The target is a pyridoxamine 5'-phosphate oxidase N-terminal domain-containing protein from unclassified Candidatus Omnitrophota.

Target sequence: MNFQGMMKEFNARKERLKTVSVGSCDQDRQPNCAPKMLVDVVLPNQVFILDYRFTRTYANITQNPQLSMSFMDDGAFTGYRFNGTCRLIESGDEYERVKEMWRKRLTSYQATRIVERIKGYYSARDAENILPDDFVIIKFEAVQGSVVKPDRILRACREDEHAPVRKKKTNEGR

Starting binder sequence: GGDLDFIYWFLLQQFIEYLHFMSHNHPGFTDEDWDERMDKFNEFIKKLKDKGIKNPLEIMNEFPEFMKQFDS

In silico complex, binder last:
Amino acid sequence: MNFQGMMKEFNARKERLKTVSVGSCDQDRQPNCAPKMLVDVVLPNQVFILDYRFTRTYANITQNPQLSMSFMDDGAFTGYRFNGTCRLIESGDEYERVKEMWRKRLTSYQATRIVERIKGYYSARDAENILPDDFVIIKFEAVQGSVVKPDRILRACREDEHAPVRKKKTNEGR
Amino acid sequence: GGDLDFIYWFLLQQFIEYLHFMSHNHPGFTDEDWDERMDKFNEFIKKLKDKGIKNPLEIMNEFPEFMKQFDS
């Protein structure tokens, strides 16, 4: 499985994943690891997560844009890791778009939607809930991935920095 | 119930990250300060539960307001 295949597996799992583990470090390489809410995965290599401005992750990113992400697919006993860089999105059209995506994901986690359908009505206040500007979006761009299964470890880079230039034969129908 | 447990767990994780930031970046931040702020967080969560708030957006929006008490 190549890097794009790993990103496709991440993307396929985004609706089941509530959080990802995010590794960061400051300019002195002091590490931090914390769970962050997953907002979206956008192929070929982008991941959007939610944060607050008071976290160590936020402080680290302002000094060092290097991040790692990991999650597990418990049903398959498969672990995923991605390394790359990020930037903070704190305002503008992209910020508002991704916050709206997050609002939709957050409401999908709750039984509130089910209760409203059982009652046969929707609260106007719930439909008009507006997210404050206290949140930040971390836009992560993955460049390396690894997939760990019970019997093997797979690694790949987005730009194939280690692969030799080779002539390839056509795959035989797989 | 169980649906809101994830939201409260998530807020706890973000608050612990804040406490780690304070411990790492502020030499005067003591273990007693940590414990005091944890007590305040637990009171905040109890108040949300006592109010019966079930909208996850409302819960998530209350947390930045709670955090303002720690701004110097």
């Amino acid at each position: 499985m190549n890097f794009q295949g790993m990103m496709k597996e991440f993307n396929a799992r985004k609706e089941r994943l509530k959080t990802v583990s995010v590794g960061s470090c400051d300019q002195d390489r002091q590490p931090n690891c914390a769970p962050k809410m997953l907002v979206d995965v956008v192929l070929p290599n982008q991941v959007f997560i939610l944060d607050y401005r008071f976290t160590r992750t936020y402080a680290n990113i302002t000094q060092n844009p290097q991040l790692s992400m990991s999650f597990m697919d418990d049903g398959a006993f498969t672990g995923y890791r991605f390394n790359g860089t990020c930037r903070l999105i704190e305002s503008g059209d992209e910020y508002e778009r991704v916050k709206e995506m997050w609002r939709k994901r957050l409401t999908s986690y709750q039984a509130t939607r089910i209760v409203e359908r059982i009652k046969g009505y929707y609260s106007a206040r719930d439909a008009e809930n507006i997210l404050p500007d206290d949140f930040v979006i971390i836009k992560f761009e993955a460049v390396q991935g690894s997939v760990v299964k019970p019997d093997r470890i797979l690694r790949a880079c987005r730009e194939d920095e280690h692969a030799p230039v080779r002539k390839k034969k056509t795959n035989e129908g797989r | 119930g169980g649906d809101l447990d994830f939201i409260y767990w998530f807020l706890l994780q973000q608050f612990i990250e804040y406490l780690h930031f304070m411990s790492h970046n502020h030499p005067g931040f003591t273990d007693e300060d940590w414990d005091e702020r944890m007590d305040k967080f637990n009171e905040f969560i109890k108040k949300l539960k006592d109010k019966g708030i079930k909208n996850p957006l409302e819960i998530m929006n209350e947390f930045p307001e709670f955090m303002k008490q720690f701004d110097s």

Every structure and every effect on binding described here was predicted by computer, not measured.

The starting binder served as the reference, the best design so far, and the first candidate made two swaps in it, N55P and M60R. Loop residue N55 only grazed target D126 and N129, while M60, in the third helix, lay against target M37, W102 and L106. Predicted affinity decreased sharply, and no reliable pose emerged. Pushing a charge into that greasy patch was a plausible cause, although the proline could also have distorted the loop.

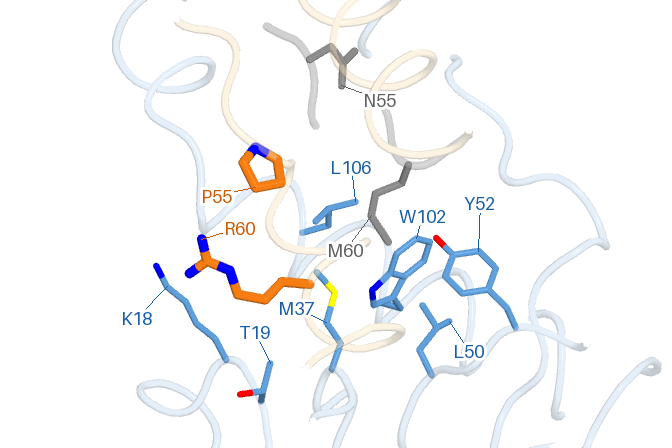
M60R and N55P overlaid on the reference pose near target M37, W102 and L106, with old side chains gray, new ones orange and target residues blue. Throughout, dashed lines are the polar contacts of just the one model drawn; the discussion ignores those that don't recur across predictions.

Y18F removed the hydroxyl from a ring in the binder's first helix that rested on target F54. The swap was predicted to be neutral, and the reference stayed. F18 still met F54, suggesting that the hydroxyl added little, although binder F10 lost touch with target T19 and binder M60 with target M37.

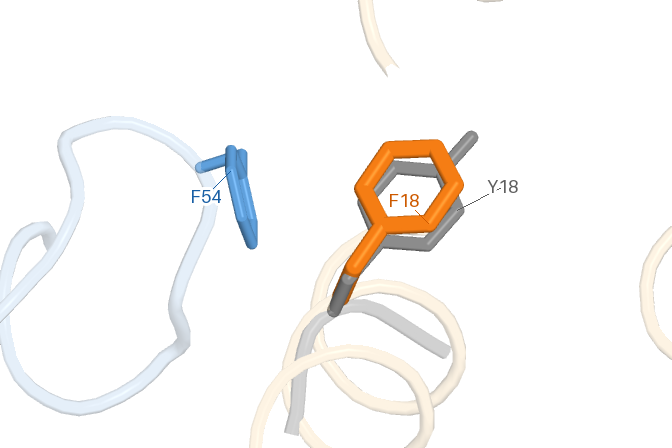
Y18F beside target F54.

M67Y altered another neighbor of target F54, this time in the binder's third helix. Predicted affinity decreased. Y67 reached F54, but binder Y18 no longer did, so the stiff ring may have crowded out a partner that the flexible methionine had accommodated.

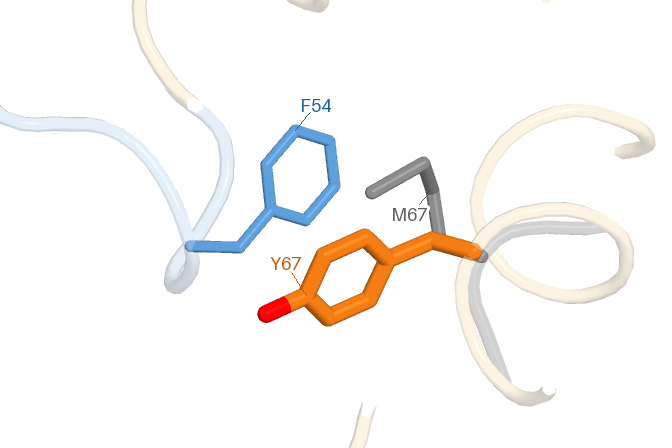
M67Y beside target F54.

F63K replaced a third-helix ring that sat against target Y52 and F54. It was predicted to be strongly deleterious, and the binder could not be placed with confidence. Lysine probably made a poor substitute because it offered no flat face to the two aromatic rings and brought a charge that preferred water.

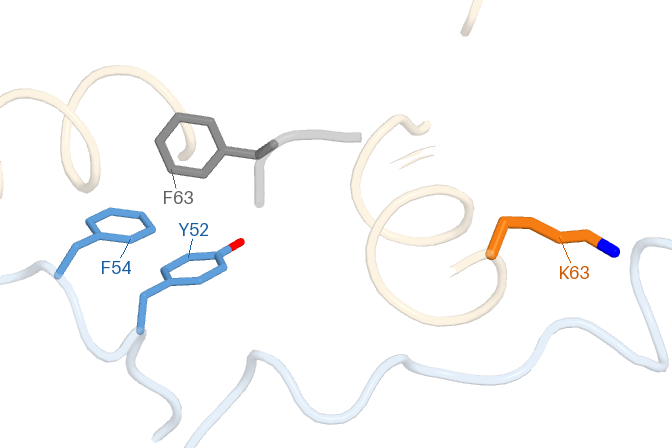
F63K overlaid on the reference pose, with target Y52 and F54.

The next candidate combined D3F and H20S in the first helix. D3 had touched target Q110, and H20 had no consistent partner. Predicted affinity increased, and this became the reference. F3 lay against target K18, L106 and Y109, and S20 formed a hydrogen bond to target R56, while binder M60 lost contact with target L106. Either the added nonpolar packing or the new bond could have helped, and this candidate alone could not separate them.

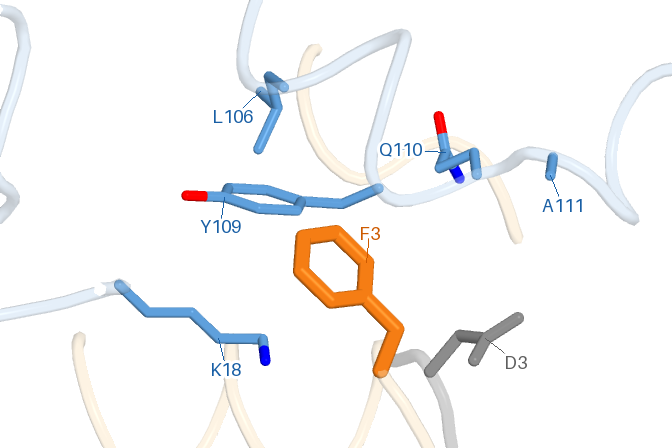
D3F among target K18, L106, Y109 and Q110.

Q14K changed a first-helix glutamine that hydrogen-bonded to target K36 and the backbone of target P35, and also touched target Y52. A large decrease in predicted affinity followed, with no dependable pose. A lysine side chain can donate hydrogen bonds but cannot accept them, and it would probably have been repelled by K36.

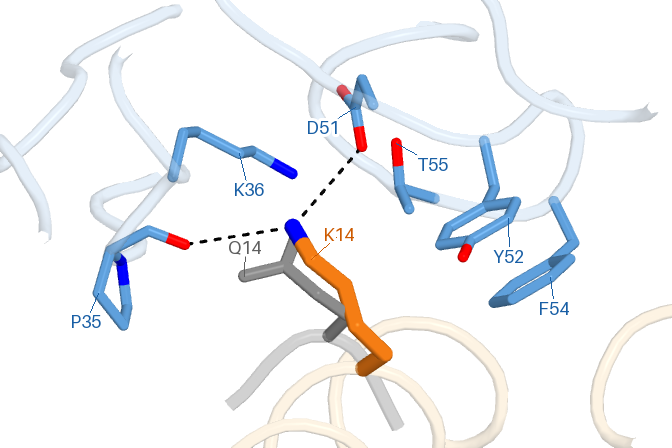
Q14K near target P35, K36 and Y52.

E17Y came paired with E58K. E58, in the third helix, had no steady contact, whereas E17, in the first, had many. It hydrogen-bonded to target N32 and T57, packed against A34 and T55, and formed a salt bridge with K36, all close to the target's like-charged D51. The pair was predicted to be severely deleterious and yielded no trustworthy pose. Loss of the E17 network seemed the likelier cause, though neither swap was isolated here.

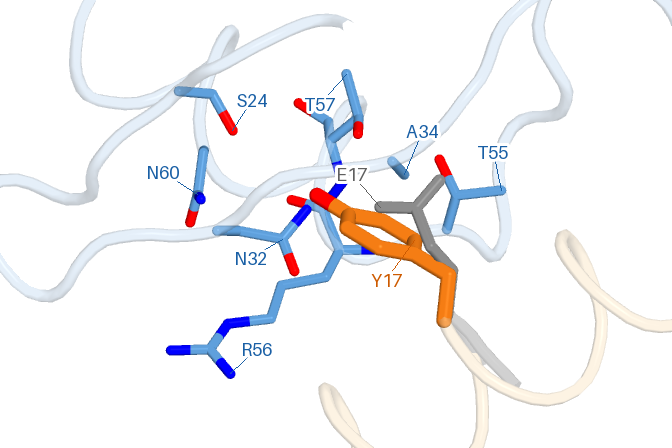
E17Y overlaid on the reference pose, with target N32, A34, T55 and T57.

Y18K returned to the binder's tyrosine resting on target F54. This time predicted affinity decreased. The lysine still touched F54, and small new contacts appeared elsewhere, but binder S20 lost its bond to target R56 and binder H24 left target Q30 and R56. Since phenylalanine had been tolerated here, the ring probably helped seat this end of the helix.

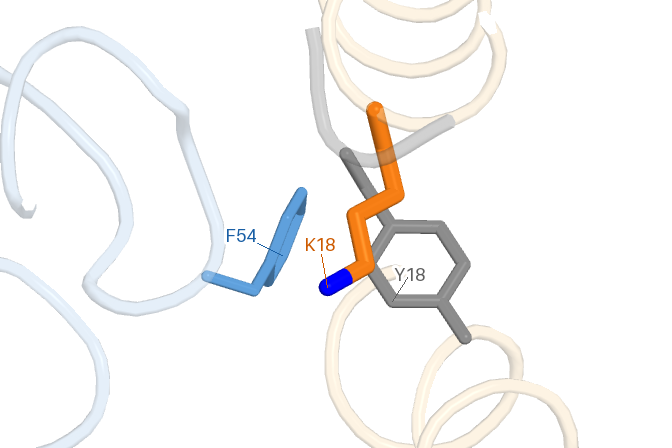
Y18K beside target F54.

E17Q and S20R were tried together, changing the binder's salt-bridge partner for target K36 and its hydrogen-bond partner for target R56. Predicted affinity decreased steeply. Q17 kept the bond to target N32 and gained a backbone bond with R56, but lost its links to K36 and T57. R20 gave up the R56 bond and only brushed target N32 and C33. Removing a negative charge and adding a positive one probably both suited this lysine- and arginine-bearing surface poorly.

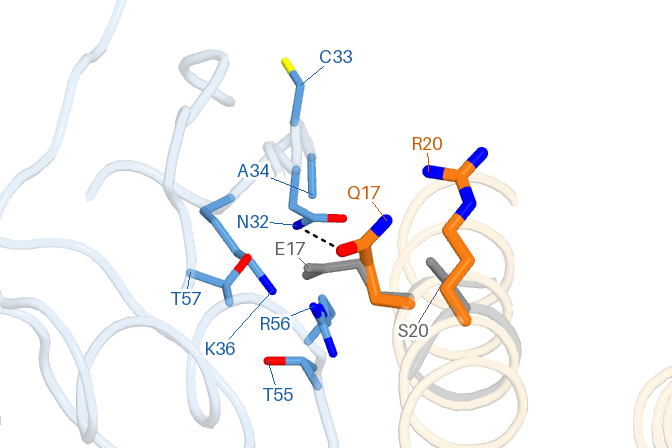
E17Q and S20R near target N32, K36, R56 and T57.

Another candidate joined K54G, at a binder loop residue that scarcely reached target Q110, with F63Y, at the ring against target Y52 and F54. The combination was predicted to be highly deleterious, and its pose was uncertain. The added hydroxyl may have found no room or partner, or glycine may have loosened the loop; the two could not be told apart.

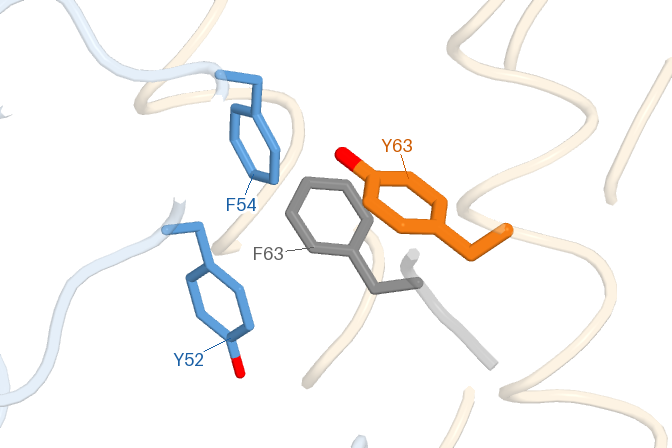
F63Y beside target Y52 and F54.

F6Y and E17L both fell in the first helix, where F6 packed against target K18, T19 and M37, and E17 held the polar network around target N32, K36 and T57. Predicted affinity decreased greatly, leaving no credible pose. Leucine could supply neither the hydrogen bonds nor the salt bridge, though the hydroxyl on Y6 may have shared the blame.

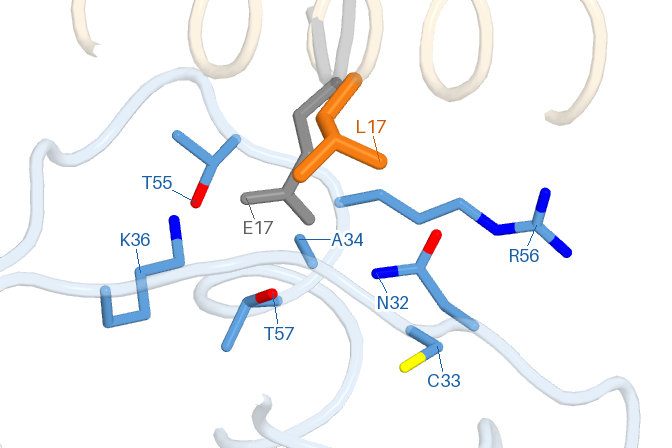
E17L overlaid on the reference pose, with target N32, K36 and T57.

F3D restored the binder's original aspartate in place of the ring touching target K18, L106 and Y109, while retaining S20. It was predicted to be deleterious. D3 made a salt bridge with K18, but the packing on L106 and Y109 disappeared, and binder M60 lost target W102. This isolated a benefit from F3, and suggested that covering nonpolar surface was worth more here than an ion pair.

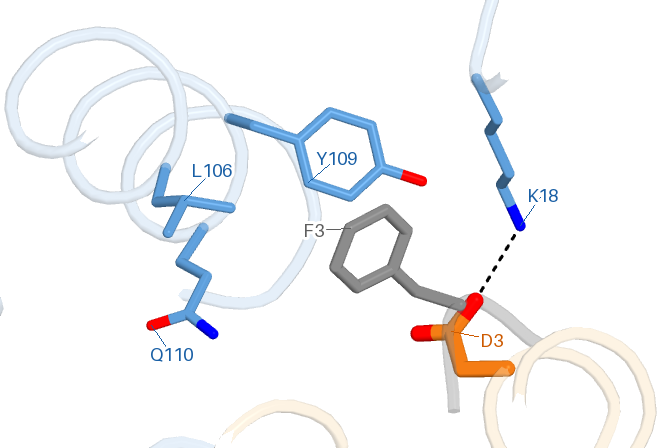
F3D near target K18, L106 and Y109.

F3A and F63T shrank two binder rings at once, one facing target K18, L106 and Y109, the other target Y52 and F54. Predicted affinity decreased. A3 reached only Y109, while T63 still touched both of its partners, and binder L11, Q14 and M60 picked up contacts with those same two rings. This rearrangement may have cushioned the loss, but apparently did not replace the larger side chains.

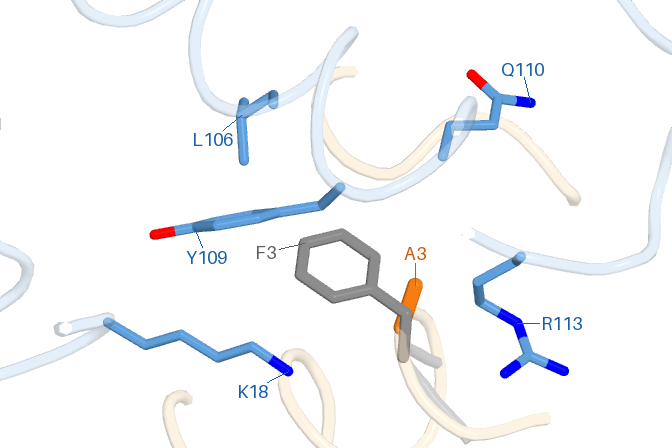
F3A near target K18, L106 and Y109.

E17D shortened by one carbon the binder's acid that engaged target N32, K36 and T57. The swap was predicted to be beneficial and was carried into a new reference. D17 kept the salt bridge and side-chain hydrogen bonds, and traded a bond to the backbone of T57 for a backbone-to-backbone bond with target R56. Binder S20 also gained a bond to N32 and packing against R56. The shorter acid probably let the helix settle more snugly without surrendering its charge.

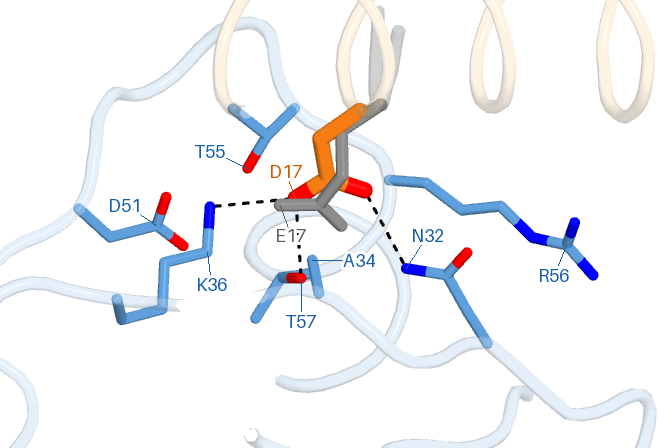
E17D among target N32, K36, D51, R56 and T57.

D17G and P56F then changed that same aspartate and a third-helix proline lying against target Q110. Predicted affinity decreased drastically, and no pose could be trusted. Glycine would have erased the side-chain network and tends to weaken helices, while a bulky ring at binder position 56 might have clashed. Their separate effects remained unknown.

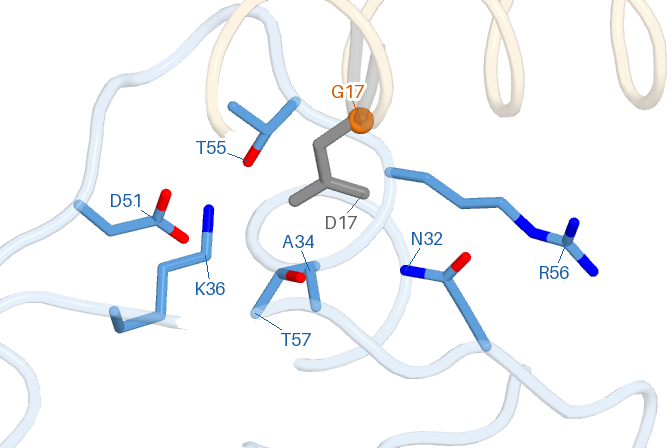
D17G overlaid on the reference pose, with target N32, K36, R56 and T57.

Q14D was combined with E58D. Binder Q14 bonded to target K36 and the P35 backbone and touched Y52, while binder E58 merely skimmed target N129. Together they were predicted to be strongly deleterious. D14 formed a salt bridge with K36, but lost the P35 bond and sat near the negative target D51. D58 had no stable contact, and binder S20 lost its bond to target N32. Alongside Q14K, this suggested that position 14 needed a neutral amide, although E58D may have contributed.

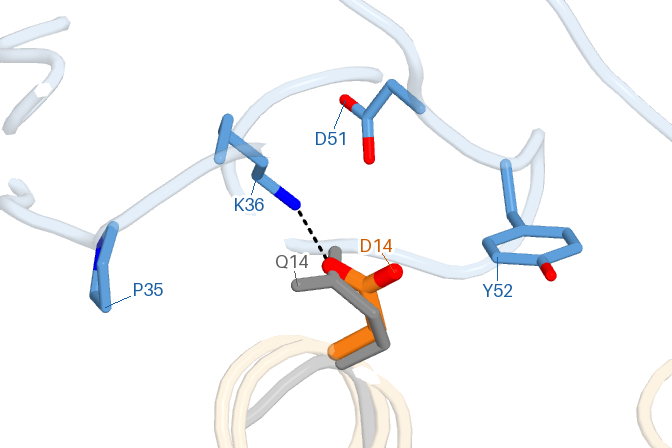
Q14D near target P35, K36, D51 and Y52.

S23K and L57I followed. Binder S23, in the first helix, had no regular partner, and L57, in the third, packed against target L106, N129 and L131. Predicted affinity increased, so both swaps entered the reference. K23 made no steady contact either, and I57 kept the same three neighbors. Elsewhere, binder W9 gained target T19, P56 gained target L106, and D17 bonded to the backbone of target T57, while the S20 bond to target N32 and the M60 contact with target W102 were lost. These mixed shifts did not clearly explain the gain or assign it to either swap.

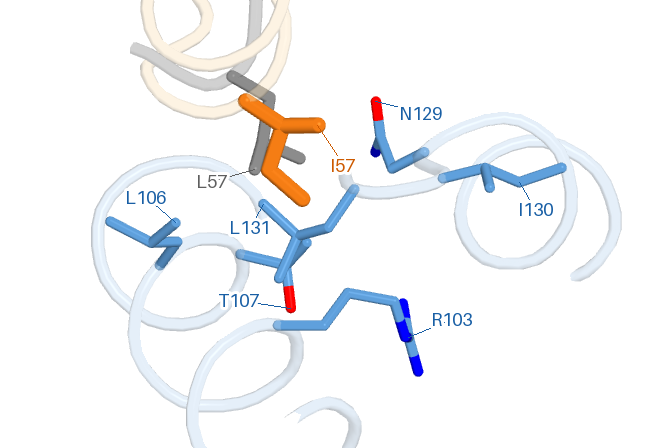
L57I near target L106, N129 and L131.

D17Y, on its own, replaced the binder's aspartate that engaged target N32, K36, R56 and T57. A large decrease in predicted affinity resulted, with no reliable pose. With no second swap involved, this supported the inference that the site suited a compact acid and could not accommodate a bulky, uncharged ring.

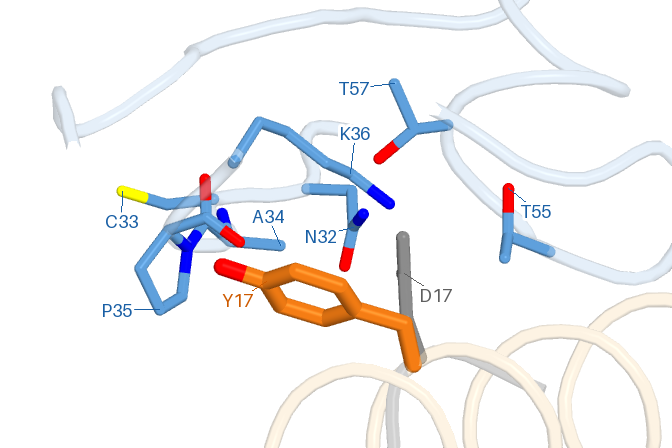
D17Y overlaid on the reference pose, with target N32, K36, T55 and T57.

The best design overall carried D3F, E17D, H20S, S23K and L57I. Its predicted affinity was far higher than that of the starting binder, and its interface was modelled with confidence.

Final binder sequence: GGFLDFIYWFLLQQFIDYLSFMKHNHPGFTDEDWDERMDKFNEFIKKLKDKGIKNPIEIMNEFPEFMKQFDS

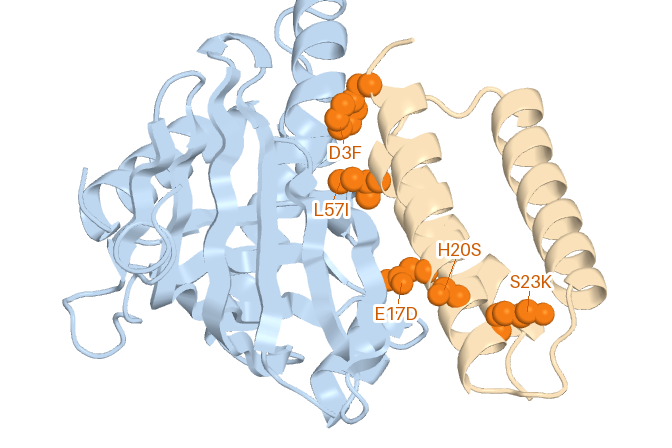
The whole final complex, with the target pale blue, the binder pale orange and side chains that differ from the start as orange spheres.

The predictions favored a precise polar center in the binder's first helix. Position 17 did best with a short acid, pairing with target K36 and bonding to N32 and T57, and every candidate that removed this charge fared much worse. Position 14 favored glutamine, which could bond to both target K36 and the P35 backbone. Serine at position 20 reached target R56, though its own benefit was never isolated.

Around that center, the predictions favored nonpolar packing. Binder position 3 preferred phenylalanine against target K18, L106 and Y109. The target's Y52 and F54 were best served by phenylalanine at 63, with either tyrosine or phenylalanine at 18 and methionine at 67 against F54. Binder F6, W9 and F10 covered the region around target T19, P35 and M37, while I57 and M60 met target L131, although none of these was varied alone. The changes to avoid were lysine at binder positions 14, 18 or 63, tyrosine at 17 or 67 and, less certainly, an acid at 14 or arginine at 20 or 60. At positions 3 and 14, a new salt bridge did not make up for the packing or hydrogen bonding lost with it.